Researcher: The alanine at the very end of the target chain sits among aromatic and aliphatic side chains of a nanobody. The target is a DUF1801 domain-containing protein from Chitinophaga, and numbering is sequential along each chain, with no antibody scheme.

Target: MANKIDEFVTKLKHPLKAEIEEAIKIIRGASNDLDEDVKWGGPSFDYKEPMATMNPRITDYVVFIFHKGELIKDKSGLLEPAPKGKAYLKLHSMKEIKDNKMNIQNIVKTWIKIMNA

Starting nanobody: DVQLQASGGGSVQAGGSLRLSCVASQNVLEFEFMGWYRQVPGSQRERVALIVDGHTLIAGSVEGRFTISRDNAKNSIYLQMNNLKPEDSAVYYCRASSDDDYWGQGTQVTVSS

A model of the two together, with the target as the first chain:
Amino acid sequence: MANKIDEFVTKLKHPLKAEIEEAIKIIRGASNDLDEDVKWGGPSFDYKEPMATMNPRITDYVVFIFHKGELIKDKSGLLEPAPKGKAYLKLHSMKEIKDNKMNIQNIVKTWIKIMNA
Amino acid sequence: DVQLQASGGGSVQAGGSLRLSCVASQNVLEFEFMGWYRQVPGSQRERVALIVDGHTLIAGSVEGRFTISRDNAKNSIYLQMNNLKPEDSAVYYCRASSDDDYWGQGTQVTVSS
């Protein structure tokens, strides 16, 4: 396997594995220019700088930590402010993930716009 | 028409400090973002610092040494440059962006050994 996120997720034991796979697919679908890696023990997405990392140790929901999420103006309200300029994207079900596909992709596209400024 | 007036450049010795100022002719809250960029001859213009919706982004090459700030009452942004190094020598430009892009004239910063 050439992709580190796919290798990590293949081995992952998580009650929300299907939800994690769908969320990753949605994030990938926002742009062909994201760099993918496994950092800090989780799937990580970068564009010019680190964008988001999934925390696989949380089992009640799927969570992506946006490392500089305060920079992302998000009209959907999905991003929850967190300490030190971070933000959380918390996704509690497959229905929530699929219903918010466009909103998740807009968050990613906004990060790319800021990084290209 | 938006005007940006940059000032505060000059010559300093390595380890010194400078503060750049950029005054906008309109309310700075109307811009999506503002920032500082620099360019040396023969190189691409490099983003140094950005303010987006009140939050700041600092280039890794100057993190810990440079700080960007905004004074809404004075319609200004600033770049505080500490512990300056010769590689910081460049023309520094302020930028304000919304639907249109606006650039200041540039101010020369020269850091000698």
């Amino acid at each position: 396997m050439a992709n580190k996120i796919d290798e990590f997720v293949t081995k992952l034991k998580h009650p929300l594995k299907a939800e994690i796979e769908e969320a990753i697919k949605i994030i990938r679908g926002a742009s062909n220019d994201l760099d993918e890696d496994v950092k800090w023990g989780g799937p990580s997405f970068d564009y010019k700088e680190p964008m988001a990392t999934m925390n696989p140790r949380i089992t009640d929901y799927v969570v992506f930590i946006f490392h500089k999420g305060e920079l992302i103006k998000d009209k959907s309200g999905l991003l929850e402010p967190a300490p030190k300029g971070k933000a959380y994207l918390k996704l509690h079900s497959m229905k929530e993930i699929k219903d918010n596909k466009m909103n998740i992709q807009n968050i990613v596209k906004t990060w790319i716009k800021i990084m290209n400024a | 028409d938006v005007q940006l007036q940059a000032s505060g450049g000059g010559s300093v010795q390595a380890g010194g400090s400078l503060r750049l100022s950029c005054v906008a002719s309109q309310n700075v809250l109307e811009f999506e973002f503002m920032g500082w960029y620099r360019q040396v001859p023969g190189s691409q213009r490099e983003r140094v610092a950005l303010i987006v919706d009140g939050h700041t982004l600092i280039a890794g090459s100057v993190e810990g040494r440079f700080t960007i700030s905004r004074d809404n009452a004075k319609n200004s942004i600033y770049l505080q440059m500490n512990n300056l190094k010769p590689e910081d020598s460049a023309v520094y430009y302020c930028r304000a962006s919304s639907d249109d892009d606006y650039w200041g004239q540039g101010t020369q910063v020269t850091v000698s050994s």

How do they meet?

Modeller: All structures and outcomes here are computed, and none has been checked by experiment. That alanine, target Ala117, rests against binder Phe33, Tyr37 and Leu50, while framework Arg47 hydrogen-bonds to the target backbone at Met115 and Ala117. In CDR1, Glu32 forms a salt bridge with target Lys113. In CDR2, Val52, His55 and Leu57 meet target Ile114, Glu70 and Leu71, respectively. Each trial mutates the binder and is compared with the parent sequence, the best design so far.

Researcher: What does Glu32Arg + Asp53Gly do?

Modeller: It gives a large predicted loss, with no reliable pose. Arginine puts a positive charge where Glu32 pairs with target Lys113, so repulsion is plausible. Removing Asp53, which only grazes target Lys73, could also loosen CDR2.

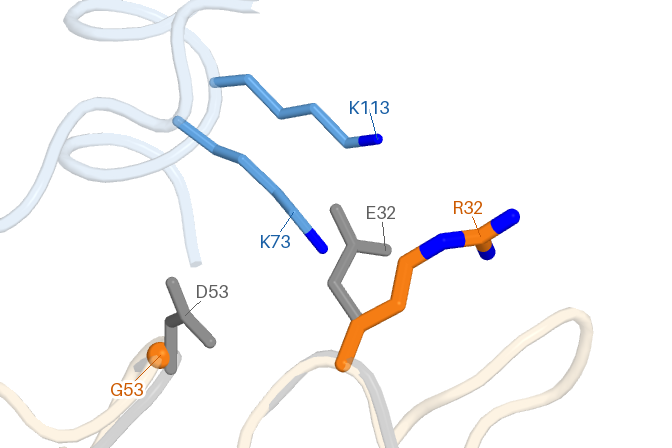
Glu32Arg + Asp53Gly is overlaid on the parent pose near target Lys73 and Lys113, with old side chains gray, new ones orange and target residues blue. Dashes in these pictures mark polar contacts in a single prediction; the description keeps to bonds found in a majority of the models.

Researcher: And His55Lys + Ser98Gly?

Modeller: Predicted binding is improved, and this becomes the parent sequence. Lys55 still lies against target Glu70 but replaces histidine's hydrogen bond with a salt bridge. Binder Phe33 gains contact with target Lys113 and Ile114, and Asp53 with target Lys73. Position 98 in CDR3 has no stable contact either way, so the charge pair is an appealing explanation, though it is not isolated.

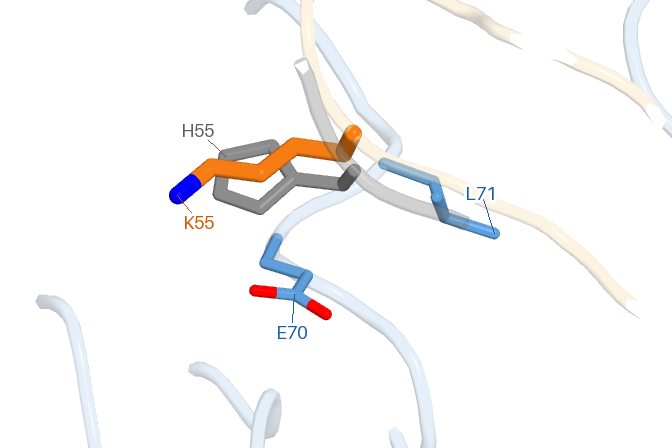
His55Lys is shown beside target Glu70 and Leu71.

Researcher: How does Leu29Ser + Gly54Asp fare?

Modeller: It brings a predicted gain, and both mutations are carried forward. Neither position, in CDR1 and CDR2 respectively, touches the target consistently before or after, and binder Asp53 loses its packing against target Lys73. The contacts do not explain this result.

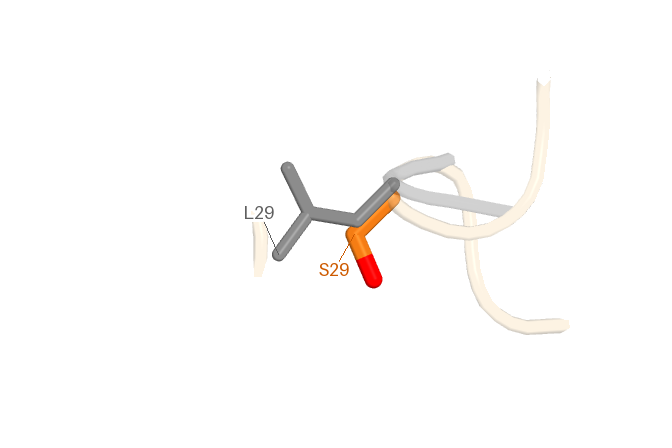
Leu29Ser is shown with no target residue close enough to draw.

Researcher: What about Phe33His + Leu50Val + Thr56Ala?

Modeller: The calculation strongly disfavors it and cannot place the binder confidently. In the parent sequence, Phe33 spans target Lys113, Ile114 and Ala117, Leu50 also meets Ala117, and Thr56 brushes target Leu71. A more polar ring and a shorter aliphatic side chain may cover the target's end poorly, but the effects cannot be separated.

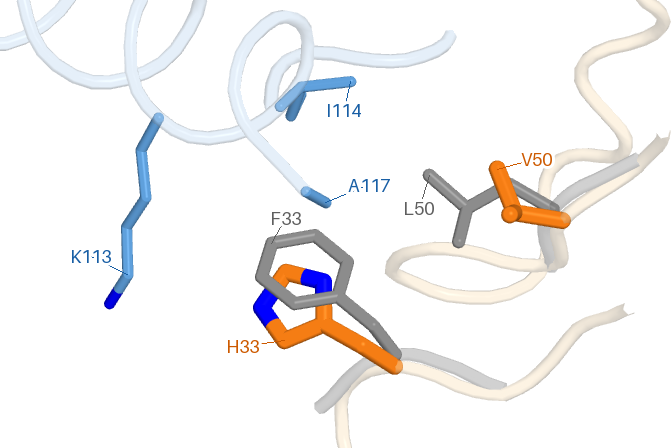
Phe33His + Leu50Val is overlaid on the parent pose beside target Lys113, Ile114 and Ala117.

Researcher: And just Phe33His + Thr56Ala?

Modeller: Predicted binding is again greatly reduced, without a dependable pose, so the loss does not require Leu50Val. Losing phenylalanine's broad nonpolar face is the likelier cause, since Thr56 hardly reaches the target, although threonine could support the shape of CDR2.

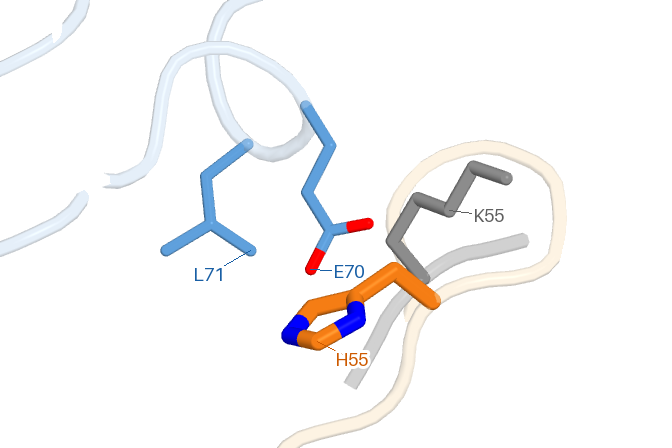
Lys55His is shown beside target Glu70 and Leu71.

Researcher: That Phe33His + Thr56Ala trial actually follows Val28Ile + Lys55His. What happens with that earlier pair?

Modeller: The predicted effect is negative against the same parent sequence. His55 trades the salt bridge with target Glu70 for a hydrogen bond, while position 28 stays out of steady contact. Binder Ser29 and Phe31 gain backbone hydrogen bonds to target Lys73, but Arg47 loses its bond to target Met115, and Val52 shifts from target Ile114 to Leu71. That rearrangement may matter as much as the charge.

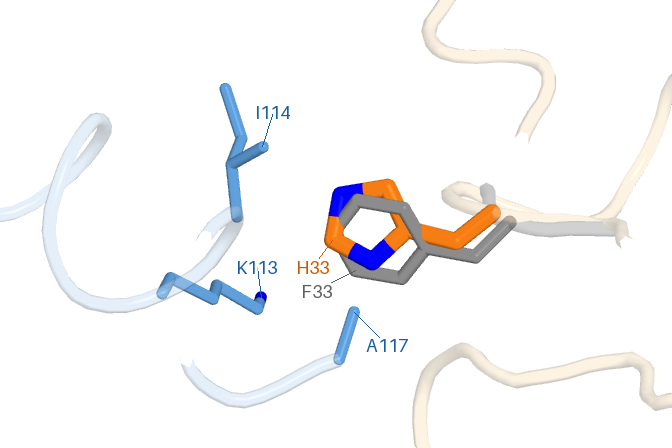
Phe33His is shown with target Lys113, Ile114 and Ala117.

Researcher: What comes of Met34Leu + Ser97Ile + Asp101Ser?

Modeller: It is favored by the calculation and becomes the parent sequence. In CDR3, Ile97 reaches target Ala117, where serine has no lasting contact, and binder Val52 adds contact with target Leu71. Fuller nonpolar enclosure of the terminal alanine may explain the gain. Positions 34 and 101 make no steady target contact before or after, but could contribute indirectly.

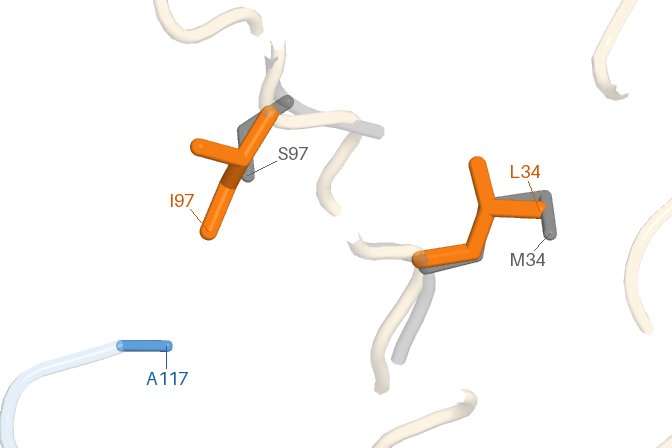
Ser97Ile + Met34Leu is shown with target Ala117.

Researcher: How about Val52Tyr + Lys55His?

Modeller: A large predicted loss follows. Val52 fits against target Leu71 and Ile114; tyrosine keeps the Ile114 contact but hydrogen-bonds to the Leu71 backbone. His55 loses the salt bridge and only skims target Glu70, Leu71 and Lys73. Binder Arg47 also releases target Met115, and Leu57 releases target Lys68. The bulky ring may be displacing its neighbors.

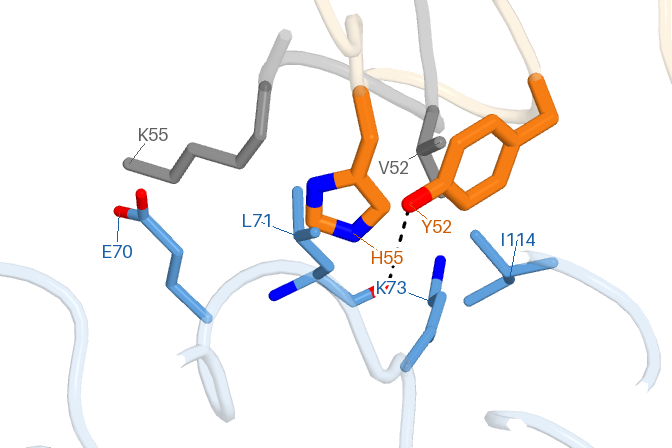
Val52Tyr + Lys55His is shown among target Glu70, Leu71, Lys73 and Ile114.

Researcher: And Glu30Gln + Lys55Ser?

Modeller: Predicted binding is essentially unchanged, so the parent sequence stays. Ser55 still touches target Glu70 and hydrogen-bonds to it and to Lys73. That target lysine also gains packing from binder Asp53 and a salt bridge from Asp54, while position 30 remains without stable contact. The salt bridge at 55 thus seems replaceable when other polar contacts compensate.

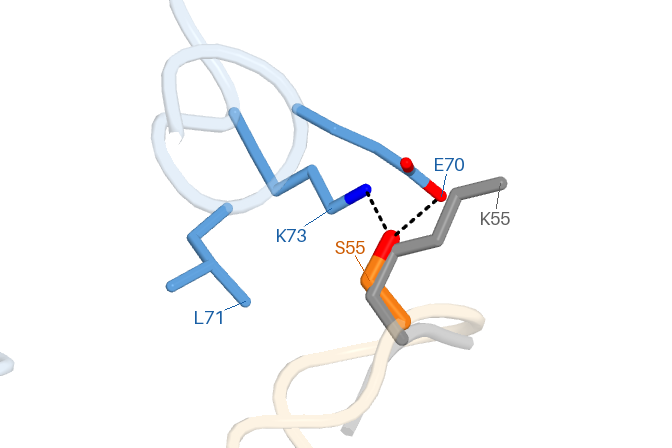
Lys55Ser is shown with target Glu70, Leu71 and Lys73.

Researcher: What does Lys55Asp + Leu57Tyr give?

Modeller: The predicted effect is strongly negative, and no trustworthy pose emerges. Aspartate would face target Glu70 with a like charge, while tyrosine would need more room where Leu57 lies against target Lys68 and Leu71. Either could be responsible.

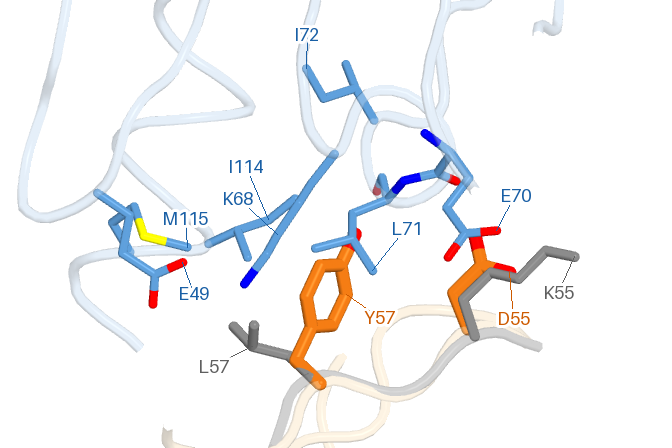
Lys55Asp + Leu57Tyr is overlaid on the parent pose near target residues including Lys68, Glu70 and Leu71.

Researcher: What about Val52Tyr + Lys55Arg + Leu57Arg?

Modeller: It is heavily disfavored by the calculation, despite new contacts. Tyr52 and Arg55 hydrogen-bond to the target backbone at Leu71 and Glu70, respectively, and Arg57 pairs with target Glu49 and bonds to the Ile114 backbone. However, the Glu70 salt bridge disappears, as does binder Glu32's packing against target Lys113. The new bonds may not repay the cost of burying large polar groups.

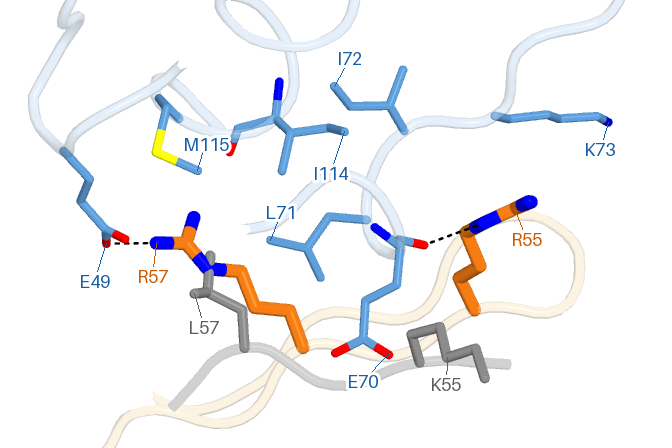
Lys55Arg + Leu57Arg is shown with target residues including Glu49, Glu70, Leu71 and Ile114.

Researcher: And Phe33Leu + Val52Thr + Lys55Tyr?

Modeller: Predicted binding falls sharply, leaving the pose uncertain. The trial removes the aromatic ring beside target Ala117, adds a hydroxyl by nonpolar Leu71 and Ile114, and takes away Glu70's charged partner. No single mutation can be blamed.

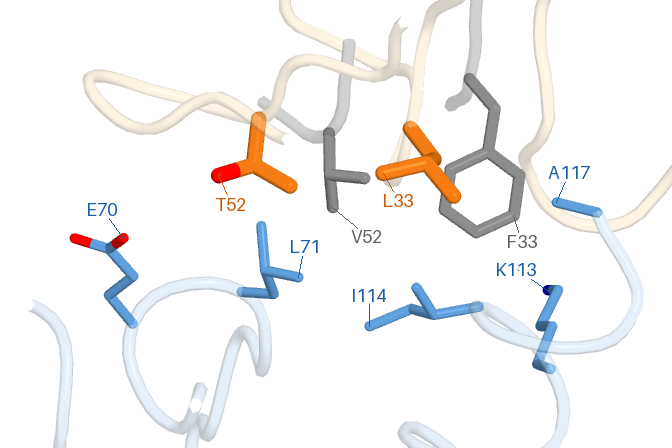
Phe33Leu + Val52Thr is shown with target Glu70, Leu71, Lys113, Ile114 and Ala117.

Researcher: How does Asp53Gln + Leu57Glu do?

Modeller: It produces a large predicted loss. Gln53 makes fuller contact with target Lys73, and Glu57 retains leucine's partners while adding a salt bridge to target Lys68. But its carboxylate also sits near target Glu49, and binder Arg47 loses its bond to target Met115. Repulsion and a charge beside target Leu71 plausibly outweigh the new pairing.

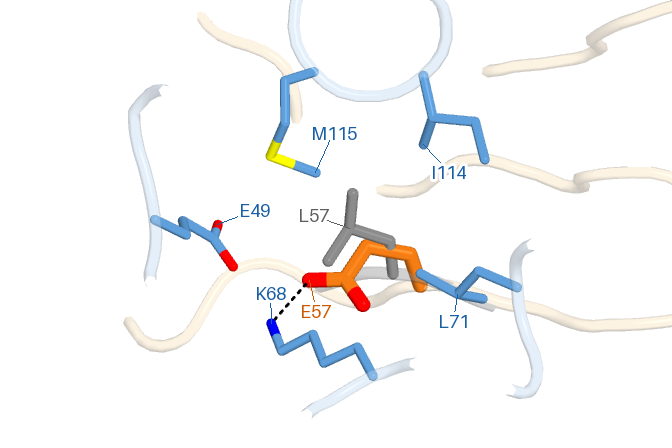
Leu57Glu is shown among target Glu49, Lys68, Leu71, Ile114 and Met115.

Researcher: What happens with Phe33Tyr + Leu57Gly + Arg95Lys?

Modeller: Predicted binding is much reduced, and the binder has no convincing placement. Glycine removes the side chain covering target Lys68 and Leu71, and tyrosine adds a hydroxyl to the ring that lies across the target's end. Arg95 in CDR3 only brushes target Ala117 in the parent sequence, though its replacement may matter too.

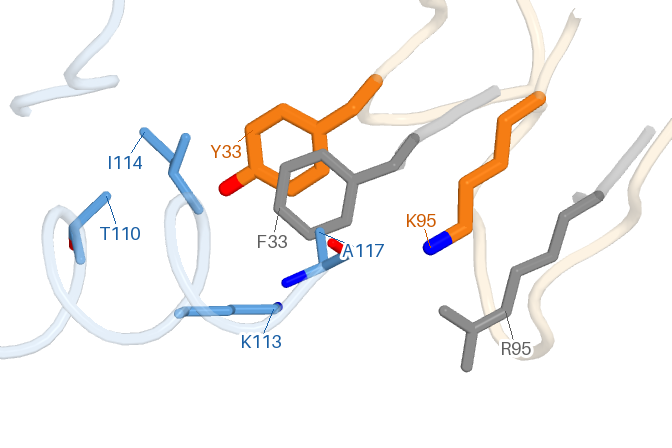
Phe33Tyr + Arg95Lys is shown with target Thr110, Lys113, Ile114 and Ala117.

Researcher: And Leu50Val + Thr56Asn?

Modeller: This is a predicted loss. The shorter Val50 scarcely reaches target Ala117, while position 56 remains marginal to target Leu71. Binder Val52 loses contact with Leu71, and Leu57 exchanges target Lys68 for Met115. Leucine's reach at 50 seems useful, although Thr56Asn may share the responsibility.

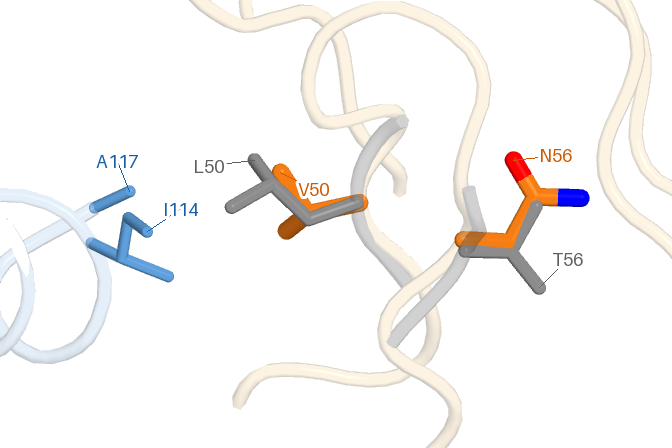
Leu50Val + Thr56Asn is shown with target Ile114 and Ala117.

Researcher: What about Leu50Phe + Arg95His?

Modeller: The calculation strongly disfavors it and settles on no reliable pose. Both original residues border target Ala117, Leu50 closely and Arg95 loosely. Rigid rings might crowd that space or disturb the nanobody's own packing.

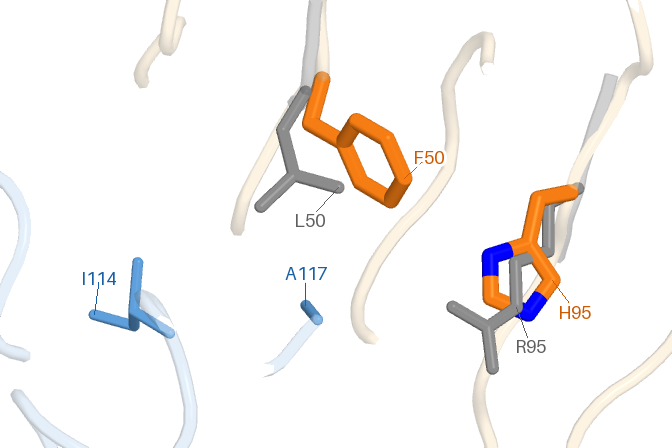
Leu50Phe + Arg95His is overlaid on the parent pose beside target Ile114 and Ala117.

Researcher: How does Thr56Tyr + Leu57Phe fare?

Modeller: The predicted loss is large. Tyr56, like threonine, only grazes target Leu71. Phe57 keeps Leu71 but meets target Glu49 and Met115 in place of Lys68. Meanwhile, binder Lys55 loses its salt bridge, Val52 its contact with Leu71, and Glu32 its packing on target Lys113. The added bulk appears to shift the wider interface.

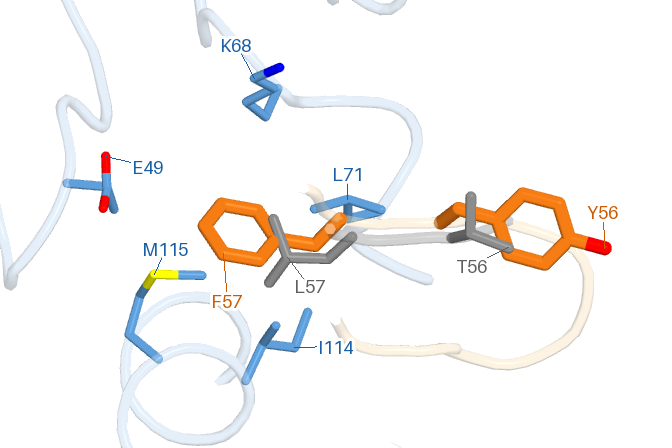
Thr56Tyr + Leu57Phe is shown among target Glu49, Lys68, Leu71, Ile114 and Met115.

Researcher: And Val52Arg + Leu57Arg?

Modeller: Its predicted effect is severely negative, with no credible pose. Compact nonpolar residues covering target Leu71 and Ile114 give way to long, charged ones, which probably suit that patch poorly, especially beside target Lys68.

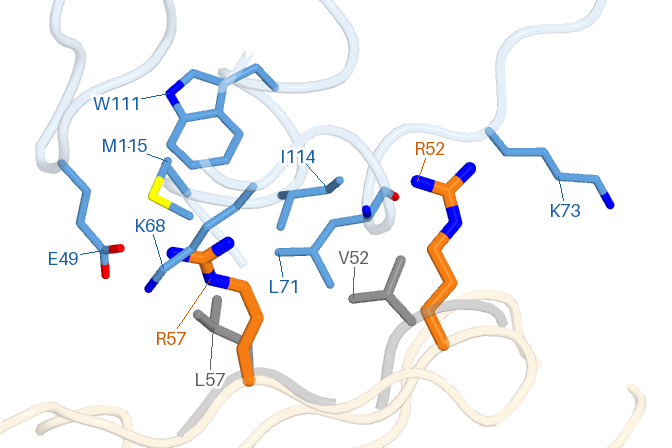
Val52Arg + Leu57Arg is overlaid on the parent pose near target residues including Lys68, Leu71 and Ile114.

Researcher: Which design is best overall?

Modeller: The one carrying Leu29Ser + Met34Leu + Gly54Asp + His55Lys + Ser97Ile + Ser98Gly + Asp101Ser. Its predicted binding is greatly improved over the start, and its interface is modelled with confidence.

Final nanobody: DVQLQASGGGSVQAGGSLRLSCVASQNVSEFEFLGWYRQVPGSQRERVALIVDDKTLIAGSVEGRFTISRDNAKNSIYLQMNNLKPEDSAVYYCRAIGDDSYWGQGTQVTVSS

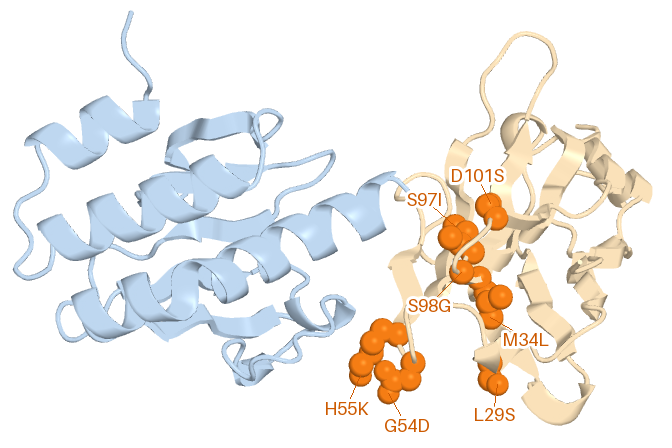
The final complex has the target in pale blue and the binder in pale orange, with side chains that differ from the start as orange spheres.

Researcher: What does this target want from a binder?

Modeller: The predictions favor a nonpolar enclosure for target Ala117, built from binder Phe33, Tyr37, Leu50 and Ile97, with Arg47 hydrogen-bonding to the target backbone at Ile114, Met115 and Ala117. They favor compact aliphatic residues, Val52 and Leu57, over the patch formed by target Leu71 and Ile114. At the edges, they favor an acid at 32 facing target Lys113 and a partner at 55 for target Glu70, either lysine or, with compensating contacts, serine.

They disfavor like charges at those edges, replacing Phe33, shrinking or enlarging Leu50, and putting bulky or charged residues at 52 or 57. These preferences are inferred from combined mutations, but across them, preserving the close nonpolar fit is expected to matter more than adding hydrogen bonds or salt bridges.